Nineteen-residue hints aside, a nanobody against ThiS

The target is the thiamine biosynthesis protein ThiS from Actinomycetota.

Target sequence: MTNVVQSVGKSLSVPTVTVKLPAAFHVLTGGRRQLPGEGENIRDVLVDVDRECPGVLDRLMDQEGSVKRYVNVYRNDNDIRGLDGLETKVENQDVIWIVPAVAGGSGTARIEESR

Starting nanobody, numbered sequentially along the chain: EVQLVESGGGVVQPGGSLRLSCAASGSIFGVDLMAWYRQAPGKQRELVALILGDGEKMSADSVKGRFTISRVNAKDTVYLQMNSLRPEDTALYYCYMDIETRDGPGEYWGQGTLVTVSS

Predicted starting complex, target first:
Amino acid sequence: MTNVVQSVGKSLSVPTVTVKLPAAFHVLTGGRRQLPGEGENIRDVLVDVDRECPGVLDRLMDQEGSVKRYVNVYRNDNDIRGLDGLETKVENQDVIWIVPAVAGGSGTARIEESR
Amino acid sequence: EVQLVESGGGVVQPGGSLRLSCAASGSIFGVDLMAWYRQAPGKQRELVALILGDGEKMSADSVKGRFTISRVNAKDTVYLQMNSLRPEDTALYYCYMDIETRDGPGEYWGQGTLVTVSS
Repeated sequence: MTNVVQSVGKSLSVPTVTVKLPAAFHVLTGGRRQLPGEGENIRDVLVDVDRECPGVLDRLMDQEGSVKRYVNVYRNDNDIRGLDGLETKVENQDVIWIVPAVAGGSGTARIEESR
Repeated sequence: EVQLVESGGGVVQPGGSLRLSCAASGSIFGVDLMAWYRQAPGKQRELVALILGDGEKMSADSVKGRFTISRVNAKDTVYLQMNSLRPEDTALYYCYMDIETRDGPGEYWGQGTLVTVSS
């Protein structure tokens, strides 16, 4: 019978980051502009934040699990769209910025106006 | 009502510098986040840099080391010092602020100031 050495890697191996939210979210966070979050990647961090402040995920993500078009997400100084998107890995003490994105309006262009 | 007015755009050669400014006016009880965005022809508007009331700031990787955001809280004014400009920095630059007013917090955008980097 071989001995199995169990890894004791626990919550200390899970990164803790700071999530900075725009003013539009303050009704969901009780006015807080930032929250701590835990997770290995952006998606897991945002899920963790939603546990503390229900509704944050629904405002950030569409039904297909993608980031909505009226926000952008930065890991530190890099837009996650230039990384691995929501699967972008985070490191302890990273700062995740949720910022407005103008292109995320409802502007389904039926508008036949010249540009 | 609250208005944001940008200034400082213009035409400059590659390697040159410009300083953008944006002042908020109106019934302002406080400003949290101030930022600059830009929109190049055919592209979506993108964040350039942001700064919080306590001075914490972030610049997008594409401008890091070349652009510096700063603010003067007493004047509700944000600046963008743009150095080592490149043709790909050509865009309409927009001021953005999270502003507390008597009607609550709100998101405010300026009208934009054009920066053209061309030889």

All structures and outcomes described here come from a structural model, and none has been verified by measurement.

The first mutant changes serine 59 to asparagine in the nanobody's CDR2 and is predicted to be harmless. Serine only grazes the target's Asp77, and so does asparagine. The binder settles a little differently, bringing its Asp61 against Asp77, but with no net benefit. The starting design remains the parent sequence, against which each mutant is judged until something replaces it.

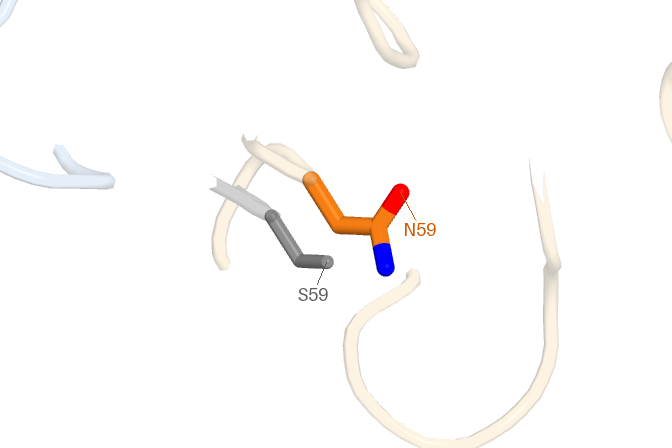
Serine 59 to asparagine, with the old side chain in gray and the new in orange; target residues would be blue, but none is close enough to be drawn. Here and below, any dashes link polar atoms that lie close in one sampled model; the text follows the consensus of the predictions, so the two can differ.

Changing tyrosine 96 to tryptophan in CDR3 is predicted to be very harmful. Tyrosine rests against the target's Pro100, whereas with tryptophan the model cannot place the nanobody reliably. The larger ring may not fit this particular arrangement of the interface, though there are no dependable contacts to check that against.

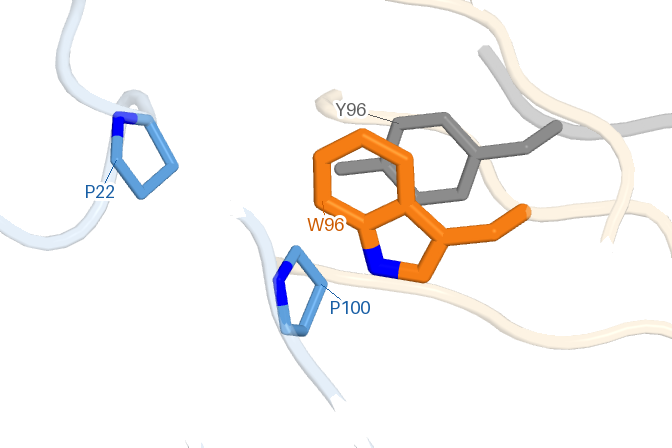
Tyrosine 96 to tryptophan, beside the target's Pro22 and Pro100.

With aspartate 32 to tyrosine in CDR1, predicted affinity decreases sharply. Aspartate both lies against the target's Arg33 and forms a salt bridge with it. Tyrosine keeps the contact but cannot pair with the charge, and the binder moves. In this setting it seems to give up the salt bridge and get nothing in return.

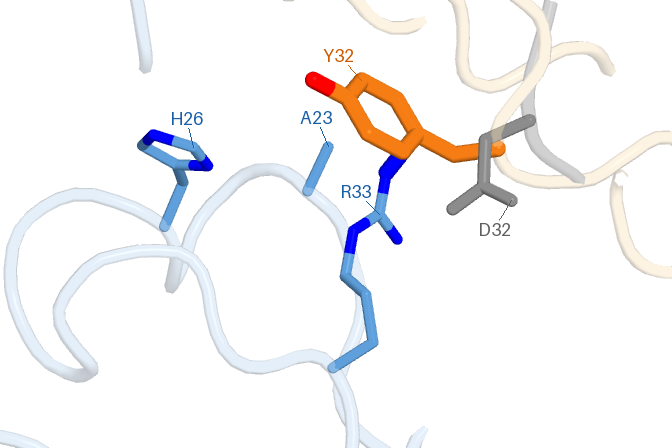
Aspartate 32 to tyrosine, with the old binder overlaid on the new pose, near the target's Ala23, His26 and Arg33.

The next mutant combines serine 59 to histidine, aspartate 98 to glutamate and glutamate 107 to arginine, and it is inferior by the score. His59 stays marginal. In CDR3, Glu98 extends aspartate's contact with the target's Ala23 to Pro22 and hydrogen bonds to the Ala23 backbone. Arg107 trades faint contacts for one with the target's Glu113, but ends up near the target's positive Arg115. The binder also shifts, and its Met58 leaves the target's Asp77. Charge repulsion could contribute, but the three substitutions cannot be separated.

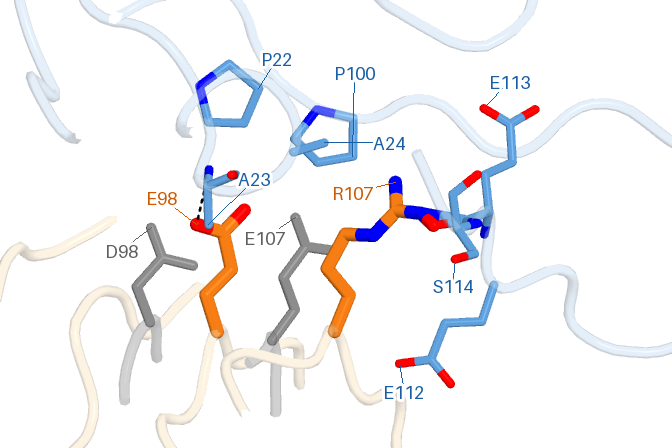
Glutamate 107 to arginine and aspartate 98 to glutamate, with target residues including Pro22, Ala23, Pro100 and Glu113.

Leucine 52 to aspartate, in CDR2, is predicted to be helpful. Leucine touches only the target's Trp97; aspartate keeps that contact and adds a salt bridge to the target's Lys20. As the binder adjusts, its Leu47 loses the target's Val99 and its Asp61 loses a backbone hydrogen bond to the target's Asp77. The new charge pair apparently outweighs both, and this mutant becomes the parent sequence.

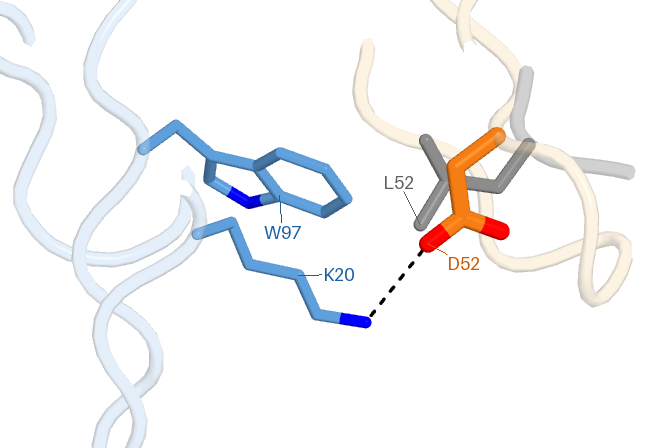
Leucine 52 to aspartate, with the old binder overlaid on the new pose, beside the target's Lys20 and Trp97.

Making leucine 50 to phenylalanine, aspartate 52 to glycine and serine 59 to asparagine together causes a large decrease in predicted affinity. Phe50 reaches the target's Tyr74 and Val99 as well as Trp97, but Gly52 has no side chain to pair with Lys20, and Asn59 makes no lasting contact. In the rearranged complex the binder's Asp54 picks up Lys20, while its Asp32, Met58 and Lys64 each lose a contact. Removing Asp52 is a plausible cause, though crowding by Phe50 is possible too.

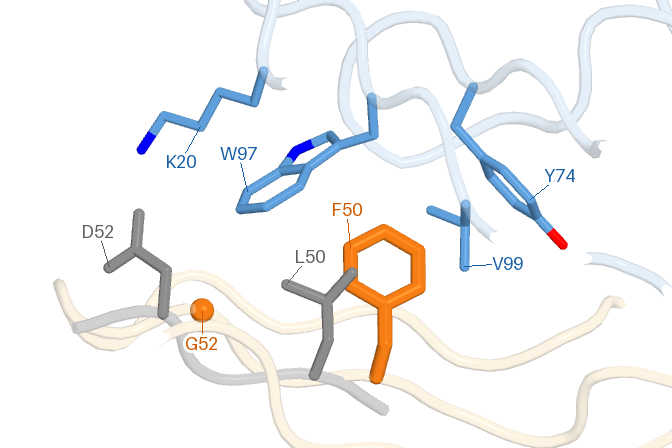
Leucine 50 to phenylalanine and aspartate 52 to glycine, with the target's Lys20, Tyr74, Trp97 and Val99.

Aspartate 98 to methionine is far inferior by the score. In the current parent sequence, Asp98 hydrogen bonds to the backbone of the target's Ala23. Methionine lies against Pro22 and Ala23 but loses that bond, and the binder shifts, loosening its Asp32 from the target's Arg33 and its Glu56 from the target's Trp97. Extra hydrophobic contact looks like a poor substitute for a polar bond here.

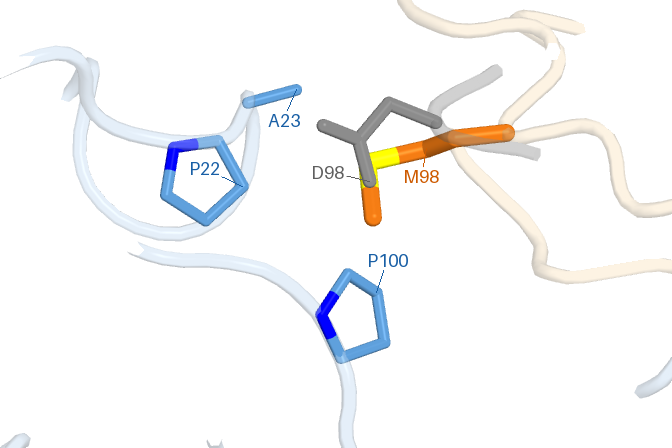
Aspartate 98 to methionine, near the target's Pro22, Ala23 and Pro100.

Predicted affinity increases when aspartate 32 to tyrosine is combined with leucine 33 to phenylalanine and glutamate 56 to valine. Tyr32 now covers the target's Pro22, Ala23 and Arg33. Its CDR1 neighbor Phe33 spans the target's Lys20, Leu21, Pro22 and Trp97, where leucine hardly reached Trp97. Val56 in CDR2 stays against Trp97 and gives up a salt bridge to Lys20, which still has the binder's Asp52 as a partner. The binder repositions, and its Val31 gains a backbone hydrogen bond to Arg33.

Tyr32 was costly alone in the starting design, so its effect evidently depends on its surroundings. Broader nonpolar contact may explain the gain, but no single substitution can be credited. All three are carried into the parent sequence.

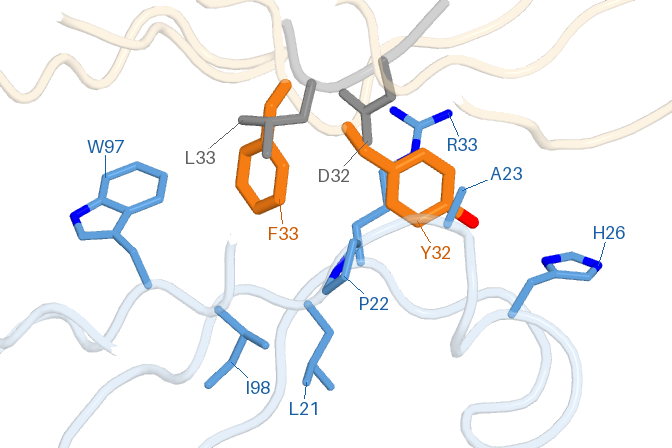
Aspartate 32 to tyrosine and leucine 33 to phenylalanine, with target residues including Leu21, Pro22, Ala23, Arg33 and Trp97.

Glycine 30 to lysine, in CDR1, leaves predicted affinity essentially unchanged. Glycine hardly meets the target, while lysine lies along its Arg33 and hydrogen bonds to its Gly31 backbone. The binder's Asp54 also gains a salt bridge to Arg33, but its Val31 loses the backbone bond there. The exchanges seem to cancel, and the substitution is not kept.

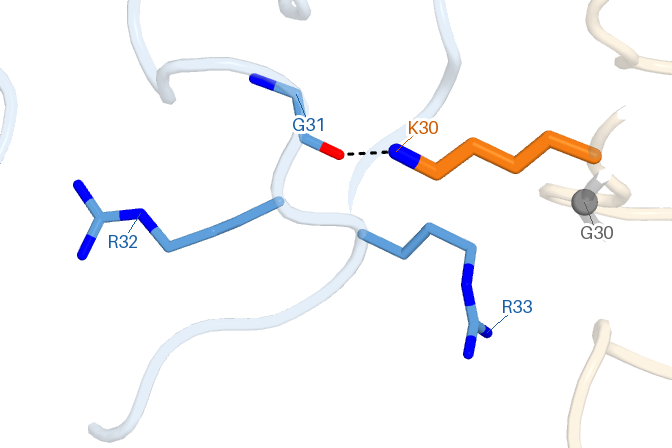
Glycine 30 to lysine, beside the target's Gly31, Arg32 and Arg33.

A mutant with glycine 30 to proline, phenylalanine 33 to leucine and glutamate 107 to histidine is predicted to be harmless. Pro30 and His107 make no persistent contact, and Leu33 retains only the target's Trp97 from the patch that phenylalanine covered. Elsewhere, the binder's Asp54 pairs with the target's Arg33 and its Pro105 meets the target's Ala24, although its Asp61 nears the like-charged Asp77. Either the gains compensate or Phe33 matters less than its contacts suggest. The parent sequence stays as it is.

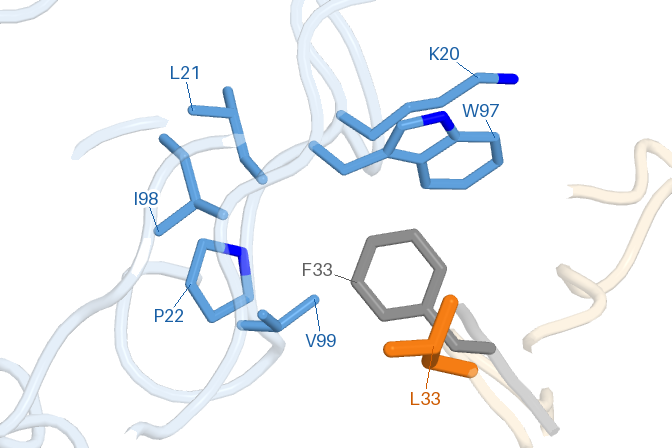
Phenylalanine 33 to leucine, with target residues including Lys20, Leu21, Pro22 and Trp97.

The combination of glycine 30 to aspartate, tyrosine 96 to phenylalanine and aspartate 98 to leucine is predicted to be severely harmful. The model finds no trustworthy placement, so the new contacts are unknown. Leucine, like methionine, lacks the side-chain oxygen that bonds to the target's Ala23 backbone. That makes it a suspect without clearing the other two substitutions.

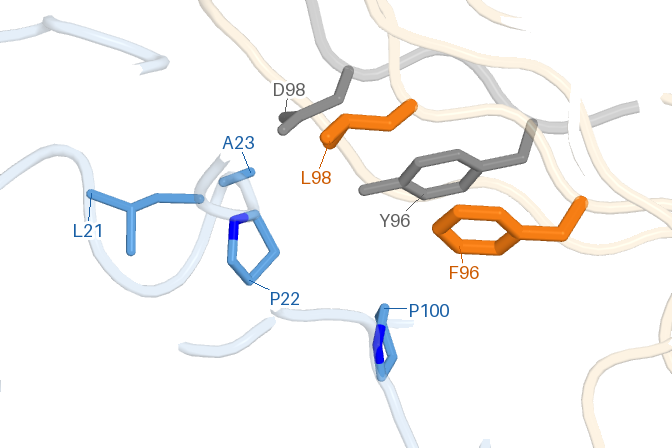
Aspartate 98 to leucine and tyrosine 96 to phenylalanine, near the target's Leu21, Pro22, Ala23 and Pro100.

On changing aspartate 52 to asparagine, predicted affinity decreases steeply. Asparagine has almost the same shape and still touches the target's Trp97, but it is neutral, and the salt bridge to the target's Lys20 disappears. With no other contact changing, this is good evidence that the charge is what matters at this position.

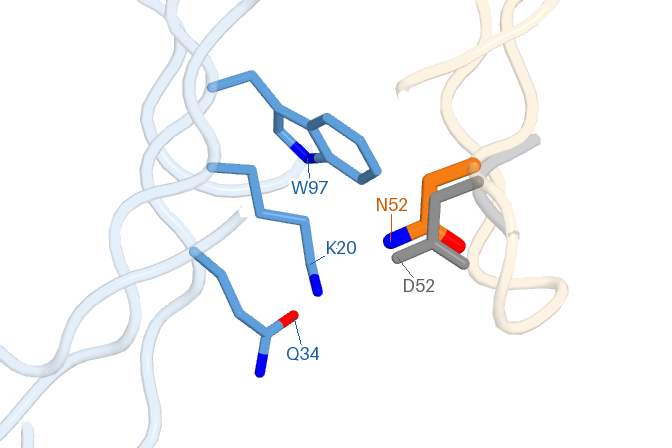
Aspartate 52 to asparagine, with the target's Lys20, Gln34 and Trp97.

Leucine 50 to tyrosine, in CDR2, comes out greatly inferior by the score. Leucine sits against the target's Trp97, while the tyrosine mutant has no dependable binding arrangement. Together with the earlier mutant containing Phe50, this suggests that there is little room for an aromatic ring here.

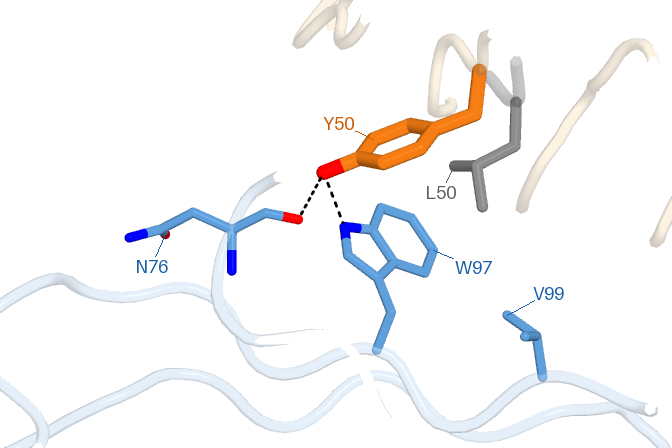
Leucine 50 to tyrosine, near the target's Asn76, Trp97 and Val99.

The substitution of aspartate 52 to tryptophan is predicted to be strongly harmful. The big ring contacts the target's Lys20, Leu21 and Trp97, but it forms no salt bridge, and the binder's Phe33 loses the target's Pro22. The binder's Asp54 pairs with Lys20 instead, without rescuing the result. Neither more surface nor a nearby charge appears to replace Asp52.

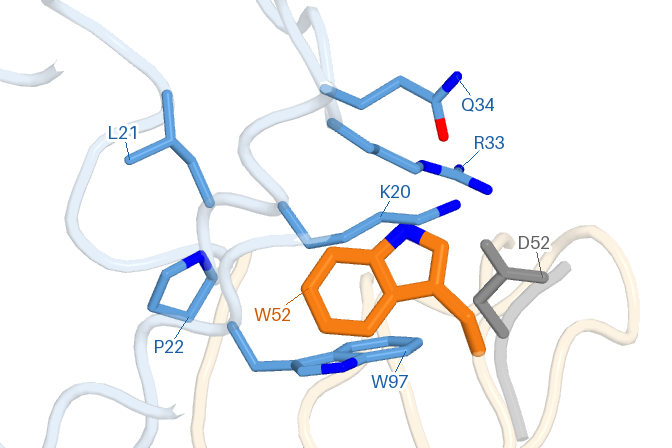
Aspartate 52 to tryptophan, with target residues including Lys20, Leu21, Pro22 and Trp97.

Predicted affinity decreases for the mutant carrying tyrosine 32 to phenylalanine, aspartate 54 to valine and tyrosine 96 to lysine. Phe32 preserves tyrosine's contacts, and position 54 loses only a faint brush with the target's Gln34. Lys96, however, scarcely reaches the target's Val99 and Pro100, and the framework's Tyr37 loses its hydrogen bond to the Pro100 backbone. Removing the ring beside Pro100 is the likeliest cause, though it is not tested alone.

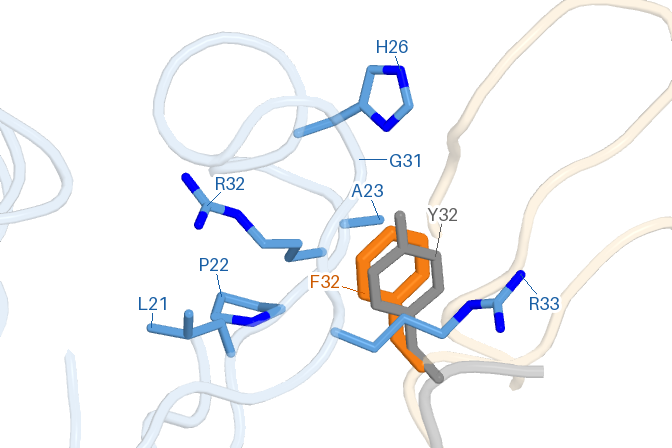
Tyrosine 32 to phenylalanine, with target residues including Pro22, Ala23, His26 and Arg33.

Taken together, valine 31 to isoleucine, aspartate 98 to serine and proline 105 to leucine are predicted to be harmful. Ile31 keeps the backbone bond to the target's Arg33, and Leu105 touches the target's Ala23 and His26 just as proline does. Ser98 still hydrogen bonds to Ala23 but no longer nestles against it or Pro22. The bond alone may be insufficient, although replacing the rigid proline could also loosen CDR3.

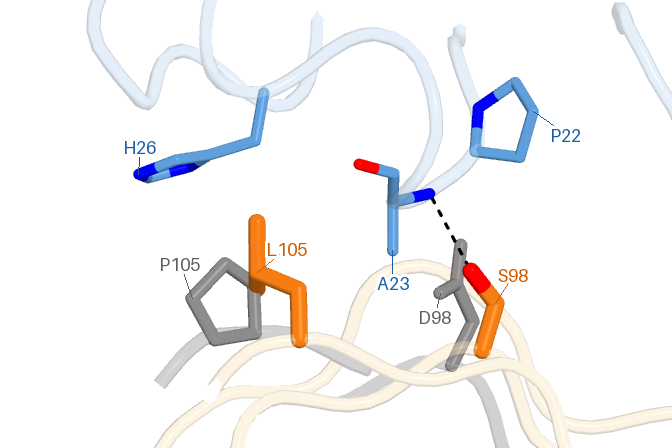
Aspartate 98 to serine and proline 105 to leucine, beside the target's Pro22, Ala23 and His26.

Lysine 57 to arginine makes no real difference to predicted affinity. Neither side chain at this CDR2 position stays in touch with the target, and the positive charge is conserved. The parent sequence keeps its lysine.

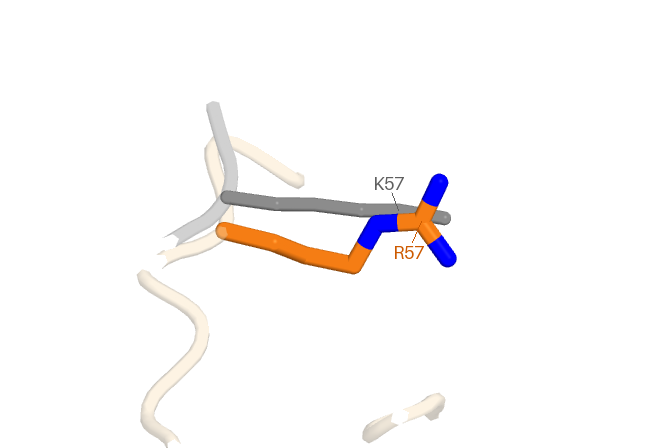
Lysine 57 to arginine, with no target residue near enough to be drawn.

Tyrosine 96 to tryptophan, now made in the current parent sequence, is superior by the score. The larger ring covers the target's Val99 as well as Pro100. The binder's Tyr37 exchanges its bond to the Pro100 backbone for contact with the target's Val102, and its Asp52 and Val56 close in on the target's Lys20, while its Asp98 lets go of Pro22. The same substitution was very damaging in the starting design, so the intervening changes have presumably positioned the nanobody to accommodate it. Trp96 joins the parent sequence.

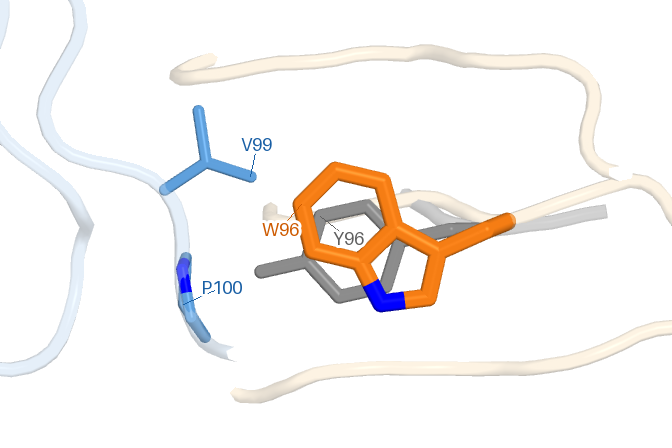
Tyrosine 96 to tryptophan, against the target's Val99 and Pro100.

With aspartate 98 to tryptophan, there is a large decrease in predicted affinity. Aspartate fits against the target's Ala23 and bonds to its backbone, whereas the model cannot settle on a complex for the mutant. A bulky ring probably cannot fill that compact, polar role.

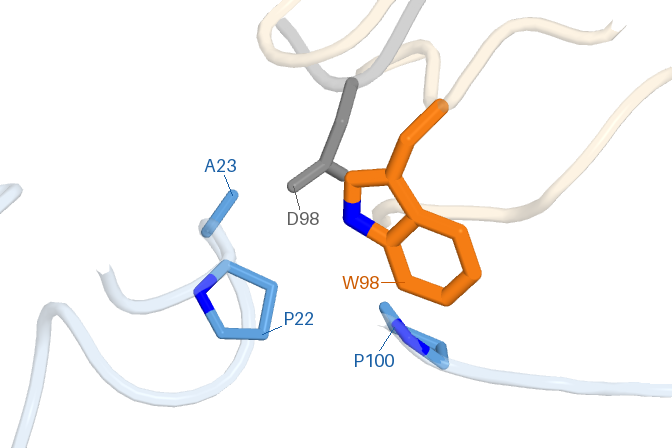
Aspartate 98 to tryptophan, near the target's Pro22, Ala23 and Pro100.

The best design overall therefore carries Tyr32, Phe33, Asp52, Val56 and Trp96. It is far superior to the starting nanobody by the score, and its interface is predicted with confidence.

Final sequence: EVQLVESGGGVVQPGGSLRLSCAASGSIFGVYFMAWYRQAPGKQRELVALIDGDGVKMSADSVKGRFTISRVNAKDTVYLQMNSLRPEDTALYYCWMDIETRDGPGEYWGQGTLVTVSS

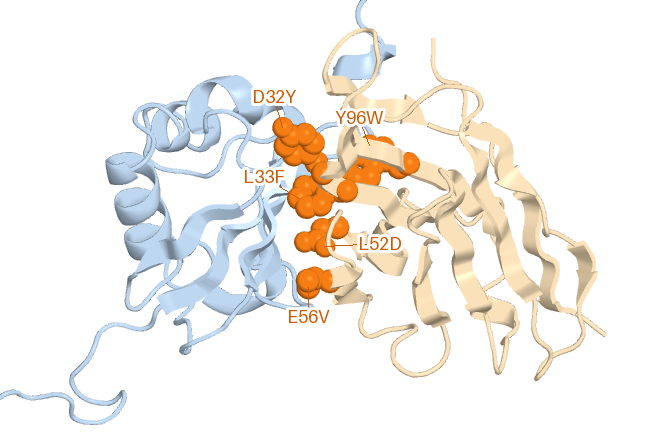
The final complex, with the target in pale blue, the binder in pale orange and the side chains that differ from the start as orange spheres.

The predictions favor a binder with two well-placed aspartates amid a largely nonpolar surface. Asp52 supplies a negative charge for the target's Lys20, and Asp98 fits against the target's Ala23 and bonds to its backbone. Around them, the binder's Phe33, Leu50, Val56 and Met58 meet the target's Trp97, Tyr32 covers the target's Pro22, Ala23 and Arg33, and Trp96 covers the target's Val99 and Pro100. Framework residues complete the modelled interface, with Tyr37, Arg45 and Trp109 on the target's Val102, Leu47 on its Tyr74 and Lys64 paired with its Asp77.

The predictions argue against removing the charge at binder position 52, putting a large hydrophobic residue at 98 or crowding position 50 with a ring. Positions 30, 57 and 59 tolerate some substitutions without any gain. Tyr32 and Trp96 are favored only in the right company, so an aromatic substitution that fares badly in one background can be worth trying again once the surrounding interface has changed.